Mutating a minibinder against a TIGR03792 family protein

The target is a TIGR03792 family protein from Cyanophyceae.

Target sequence: MNCRSLSRLISFVLSFLVMLSGHPDVAIAARHDPDGGDDVAVVEHLRIKVPAHAREAWLKAEQGSWEPWLAKQSGYLGRDIFWDAEQEEGILLIRWASREQWKSIPQAEVDVVQARFEQLAREATGQASSHPFLLQFEGELVPQ

Starting binder: QEERESPSAFYRRKLQQLAELKSPEIYSELRRAYRELKRENRDPEDRREFDEAFREALEKYAQQ

Folding the sequences together gives this model.
Amino acid sequence: MNCRSLSRLISFVLSFLVMLSGHPDVAIAARHDPDGGDDVAVVEHLRIKVPAHAREAWLKAEQGSWEPWLAKQSGYLGRDIFWDAEQEEGILLIRWASREQWKSIPQAEVDVVQARFEQLAREATGQASSHPFLLQFEGELVPQ
Amino acid sequence: QEERESPSAFYRRKLQQLAELKSPEIYSELRRAYRELKRENRDPEDRREFDEAFREALEKYAQQ
Repeated sequence: MNCRSLSRLISFVLSFLVMLSGHPDVAIAARHDPDGGDDVAVVEHLRIKVPAHAREAWLKAEQGSWEPWLAKQSGYLGRDIFWDAEQEEGILLIRWASREQWKSIPQAEVDVVQARFEQLAREATGQASSHPFLLQFEGELVPQ
Repeated sequence: QEERESPSAFYRRKLQQLAELKSPEIYSELRRAYRELKRENRDPEDRREFDEAFREALEKYAQQ
């Protein structure tokens, strides 16, 4: 099939998303601590589908992709990793010194790391074209 | 012809259309679109609608 038709649909959706995001909160940006100290300004909260039998494969894929990349990012203050047995989800709580440092990371760079994660995930689960570790949710938590 | 749907309803419909195509690249694009929208929109009600729309798209993608 023609990949150009798929690319046009994706590009259209992305253009619309830019329109939706036309109202940034300038006051919030002015409140961010730009110097990247030890204080945690925001926690990125991710939930990822992780079947019980694939927990080790998931952790290996994370360790070979996201973990070393995050360690190099300005504003990264560490992360905690959990597995929710009731929902069979991996939970990542990623600490950032400022929202701006987290949100200023170019999407193209994020895409490269995600592609590496997915490649490692396919290898670790023995699948040729897909993997089980689908993102379920992204949230933003404010430390109290 | 322009439709009179809300921006979030438009987003939901387009994500569902993408999910129905079901190919290895589609999940990456669904994930990227969801994260980009959450990156740029701070309104809690909009963010909850985006979460619901993403969950619905993932269900279609995973089941097909």

All structures and binding outcomes described here are computed predictions, not experimental measurements.

The first design carries R32F, which is predicted to be harmless. Binder Arg32, in the second helix, forms a salt bridge with target Asp111, whereas phenylalanine rests against target Leu14 and Gln107. The new packing may make up for the lost charge pair. The starting binder remains the best design so far.

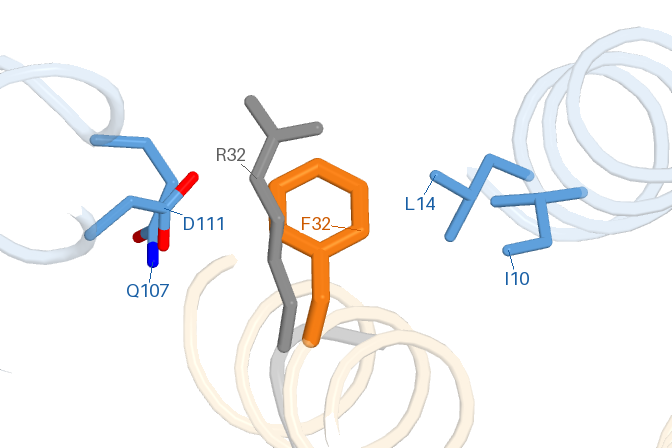
R32F beside target Ile10, Leu14, Gln107 and Asp111, with the old side chain in gray, the new one in orange and the target's residues in blue. These views use one predicted model apiece and draw its polar contacts as dashes; some don't hold up in repeat predictions, and the text doesn't count them.

With F54Y, in the third helix, the modelled interaction gets stronger. Binder Phe54 lies against target Leu135 and Gln136. Tyrosine keeps that packing and adds a hydrogen bond to the Leu135 backbone, while binder Leu58 gains contact with target Leu134. The likely advantage is a hydroxyl that reaches the backbone without sacrificing the ring. This becomes the best design so far.

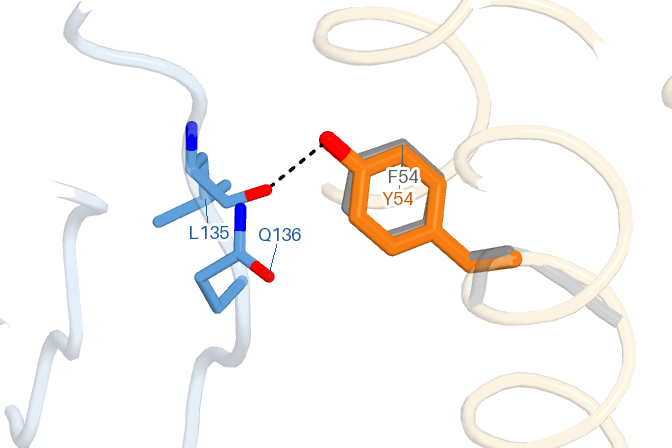
F54Y with target Leu135 and Gln136.

Combining R47Y and D51G in the same helix is predicted to weaken binding greatly. Binder Arg47 sits near the like charge of target Arg99, and the tyrosine replacing it only grazes target Glu140. Glycine gives up the contact of binder Asp51 with target Phe137, and binder Arg42 stops packing against Arg99. Lost packing and glycine's poor helix propensity could outweigh any relief from repulsion, though the mutations cannot be judged separately. Neither is kept.

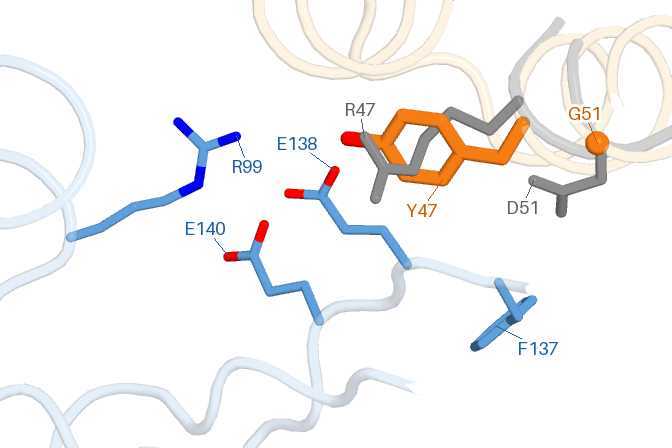
R47Y and D51G with target Arg99, Phe137, Glu138 and Glu140.

The next design pairs S28E with the reversion Y54F, and it underperforms in silico. Binder Ser28 hydrogen-bonds to target Glu118, so glutamate there trades a bond for a like-charge encounter. Phe54 loses the bond to the target's Leu135 backbone, and binder Leu58 leaves target Leu134. A new salt bridge from binder Arg42 to target Glu140 apparently does not compensate. The earlier comparison at position 54 suggests the reversion costs something, but the share due to Glu28 is unknown. Both are dropped.

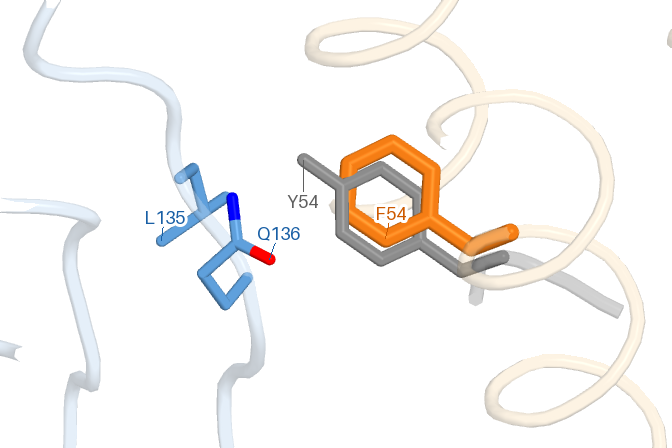
Y54F with target Leu135 and Gln136.

R32F, now made alongside Tyr54, leaves predicted binding about the same. The salt bridge to target Asp111 again gives way to packing on Gln107. The binder shifts, its Arg39 backbone gains a hydrogen bond to target Arg99, and its Arg47 moves away from that residue. The Asp111 bridge thus looks replaceable, but without a gain Arg32 stays.

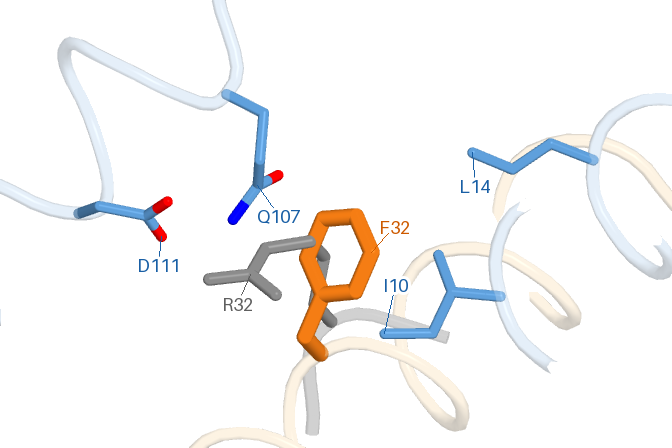
R32F with target Ile10, Leu14, Gln107 and Asp111.

F10L together with L58I makes no appreciable difference to the modelled interaction. In the first helix, binder Leu10 touches target Phe16 just as Phe10 does. In the third, Ile58 retains the leucine's contact with target Leu134 but not with Gln136. Both swaps preserve hydrophobic character, which may be why they are tolerated. Neither is adopted.

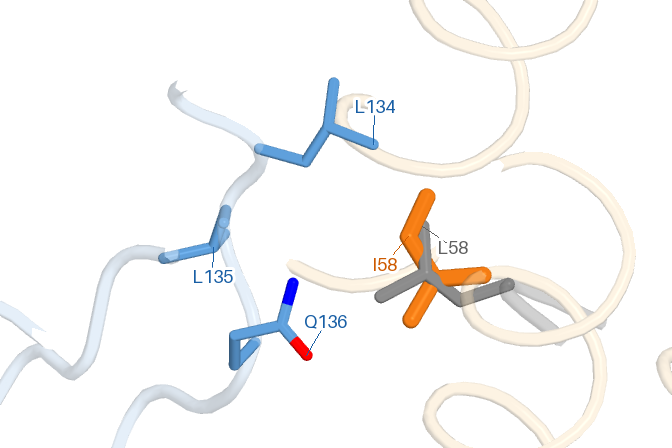
L58I with target Leu134, Leu135 and Gln136.

S23D, in the loop between the first two helices, is predicted to be neutral. Neither serine nor aspartate makes a lasting contact with the target, so although the binder shifts, the added charge seems to have nothing to act on. Ser23 is retained.

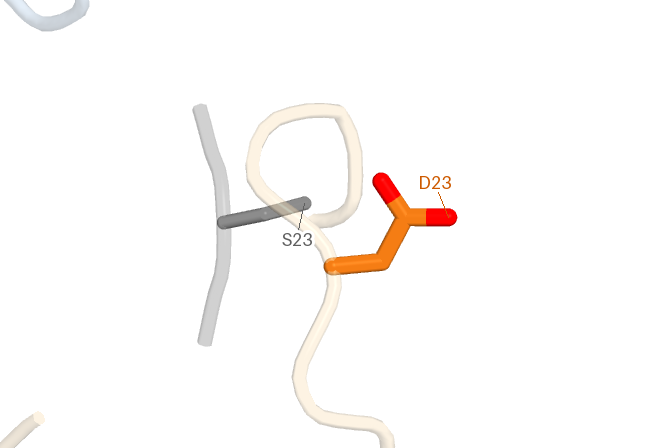
S23D, with no target residue near enough to be drawn.

Y54I is predicted to be very harmful. No reliable binding arrangement emerges, so the isoleucine's contacts cannot be read. It lacks both the ring that lies on target Leu135 and Gln136 and the hydroxyl that reaches the Leu135 backbone. Since phenylalanine does support a modelled complex, the shape and reach of the ring probably matter beyond simple hydrophobicity. Tyr54 stays.

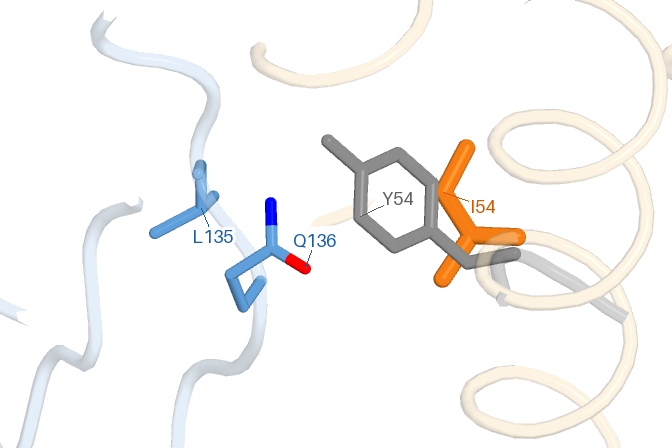
Y54I laid onto the earlier design's pose, with target Leu135 and Gln136.

When K38E and R39E reverse two charges at the end of the second helix, the design severely underperforms in silico, and its placement on the target becomes uncertain. Binder Lys38 and Arg39 had hydrogen-bonded to the backbones of target Glu138 and Lys103, respectively. Glutamate cannot donate such bonds and may be repelled by target Glu138 and Glu140. Either mutation or both could be responsible, and both are discarded.

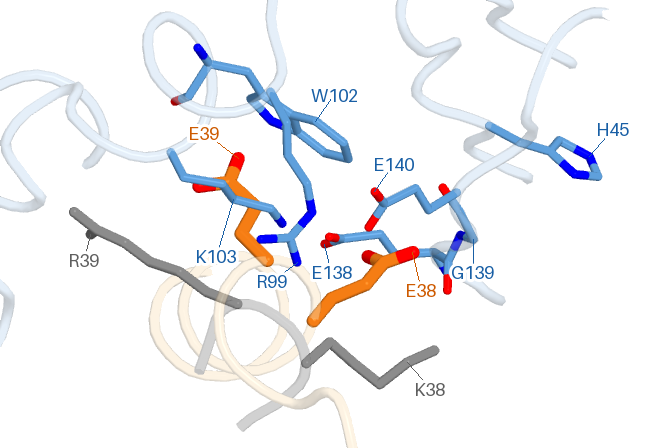
K38E and R39E laid onto the earlier design's pose, with target His45, Arg99, Trp102, Lys103, Glu138, Gly139 and Glu140.

With L21Y and Y54R, the modelled interaction gets much weaker. Again no dependable complex is obtained. Binder Leu21, in the first helix, only brushes target Leu6 and Leu9, whereas Tyr54 packs and hydrogen-bonds at target Leu135. Arginine can donate hydrogen bonds but has no aromatic ring, so position 54 is the likelier cause, given the isoleucine result. A contribution from Tyr21 cannot be excluded, and the pair is set aside.

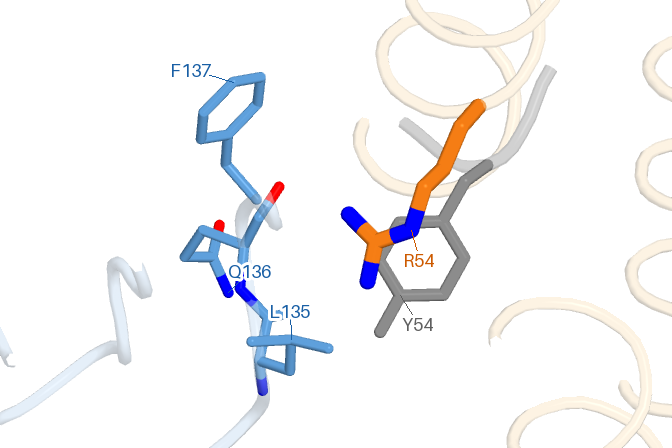
Y54R laid onto the earlier design's pose, with target Leu135, Gln136 and Phe137.

The combination of S8V and I26G is predicted to strengthen binding. Position 8, in the binder's first helix, has no persistent target contact as either serine or valine. Glycine at 26, early in the second helix, removes the isoleucine's packing against target Leu6. These contacts do not explain the gain, and neither mutation can be credited alone. Both join Tyr54 in the best design so far.

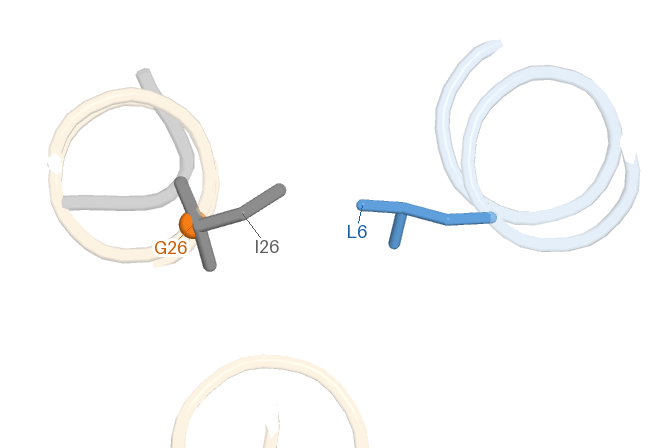
I26G with target Leu6.

Adding E2R and R31L weakens the modelled interaction. Position 2, near the binder's N-terminus, stays clear of the target, and Leu31 packs on target Gln114 and Leu135 as Arg31 does. The binder shifts, however: its Arg32 loses contact with target Gln107, its Arg47 approaches the like charge of target Lys103, and its Arg39 bonds to the target's Ile105 backbone. The rearrangement may be the cost, but it cannot be assigned to one mutation. Neither is carried forward.

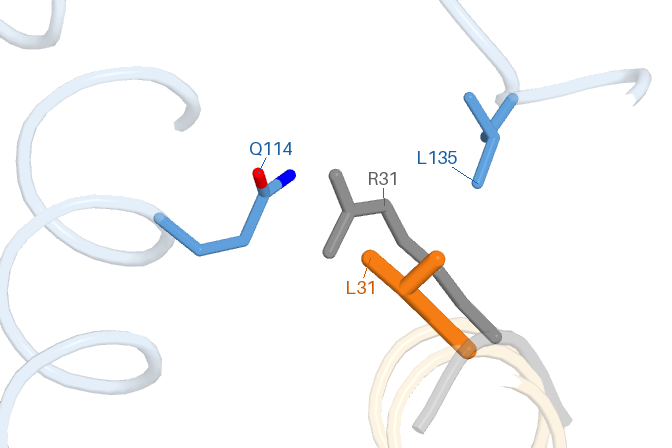
R31L with target Gln114 and Leu135.

L58N is predicted to be harmless. Binder Leu58 packs on target Leu134 and Gln136, while asparagine instead hydrogen-bonds to the Leu135 backbone. The binder shifts, and its Arg39 backbone picks up a bond to target Arg99. Polar contacts seem able to stand in for packing here, but bring no net benefit, so Leu58 remains.

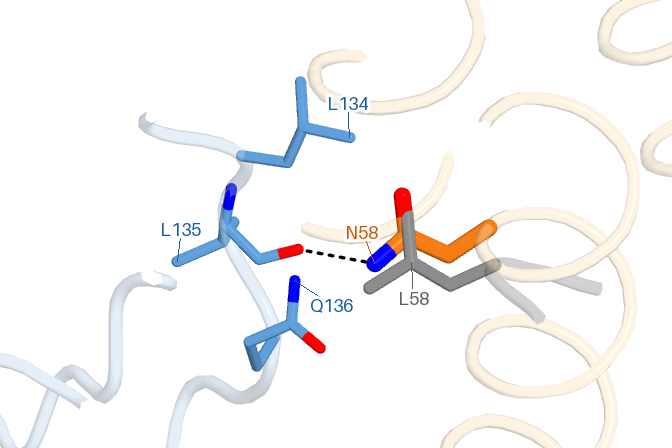
L58N with target Leu134, Leu135 and Gln136.

Pairing R31L with A62L is predicted to weaken binding sharply. Binder Leu31 again preserves the contacts with target Gln114 and Leu135. Near the end of the third helix, Leu62 reaches target Leu134, which alanine does not, but binder Tyr61 loses its own hold there. In the shifted complex, binder Arg35 touches target Val110 and binder Arg39 bonds to the Ile105 backbone. Leu62 may be displacing a useful neighbor, though the recurrence of R31L casts suspicion on it too. Both are left out.

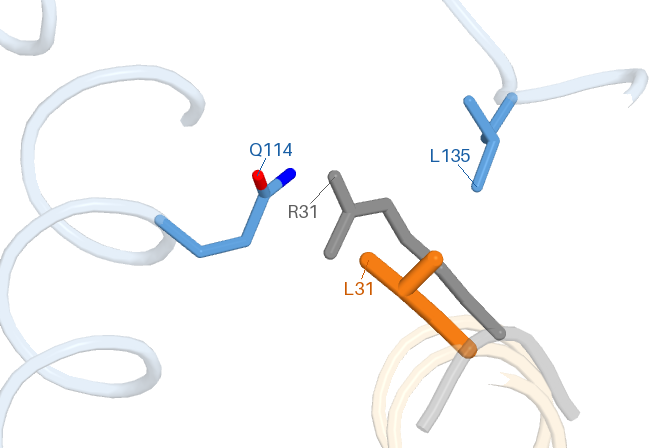
R31L with target Gln114 and Leu135.

Y34L, in the second helix, makes the modelled interaction far weaker. Binder Tyr34 lies across target Leu135, Phe137 and Glu138 and hydrogen-bonds to the Glu138 backbone. Leucine holds none of these contacts, and the binder moves. As this is a lone mutation, it marks Tyr34 as a likely anchor, although the roles of ring and hydroxyl are not separated. The tyrosine is kept.

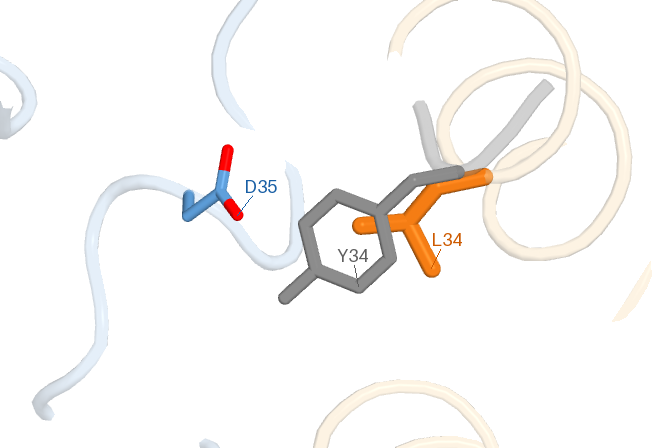
Y34L with the old binder laid onto the new pose, showing target Asp35.

A design with P24N and K38Y underperforms in silico by a wide margin. At the start of the second helix, binder Pro24 rests on target Ser129, while asparagine hydrogen-bonds to target Glu118. Binder Tyr38 keeps the lysine's bond to the Glu138 backbone and adds packing on target Glu138 and Gly139. The binder shifts, bringing its Arg39 against target Lys103. The contacts alone do not account for the loss. Removing a positive charge near acidic target residues, or a proline that sets the helix start, might contribute. Neither mutation is retained.

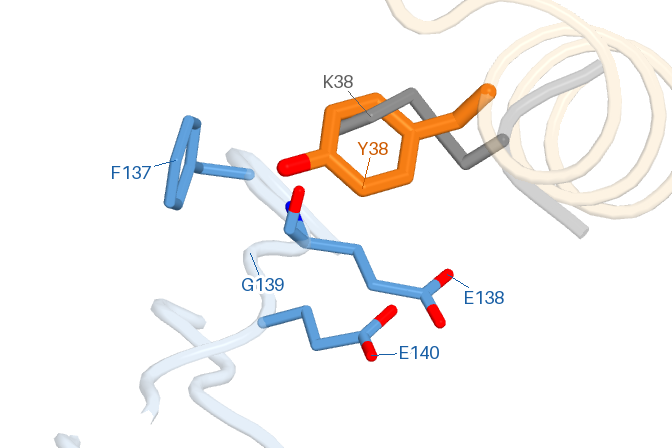
K38Y with target Phe137, Glu138, Gly139 and Glu140.

The best design overall carries S8V, I26G and F54Y. It far outperforms the starting binder in silico, and its interface is predicted with confidence.

Final binder: QEERESPVAFYRRKLQQLAELKSPEGYSELRRAYRELKRENRDPEDRREFDEAYREALEKYAQQ

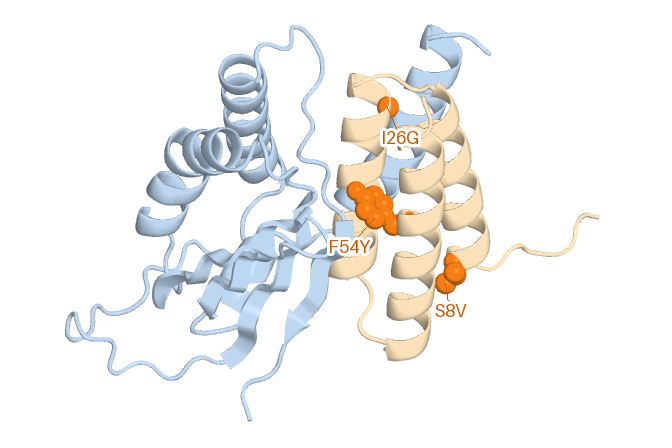
The whole final complex, with the target in pale blue, the binder in pale orange and side chains that differ from the start as orange spheres.

The predictions favor a binder that covers the target from Leu134 to Glu138 with aromatic side chains that also bond to its backbone. Binder Tyr34 and Tyr54 have the clearest support: aliphatic replacements are very costly at both, and tyrosine outperforms phenylalanine in silico at 54. Binder Tyr27 engages the same stretch in a similar way, Tyr61 packs on target Leu134, and Arg35 pairs with target Glu44 and Glu138, though these residues are not mutated.

The predictions also favor keeping binder Lys38 and Arg39 as positive hydrogen-bond donors, along with Pro24, Ser28, Arg31, Arg47 and Asp51, but that evidence comes only from paired mutations. Val8 and Gly26 are best kept together, since their benefit is unexplained. Binder positions 23, 32 and 58 tolerate the substitutions tried. Changes to avoid are removing either anchoring ring and making 38 and 39 both acidic, while an acid facing target Glu118 or extra bulk at binder position 62 calls for caution.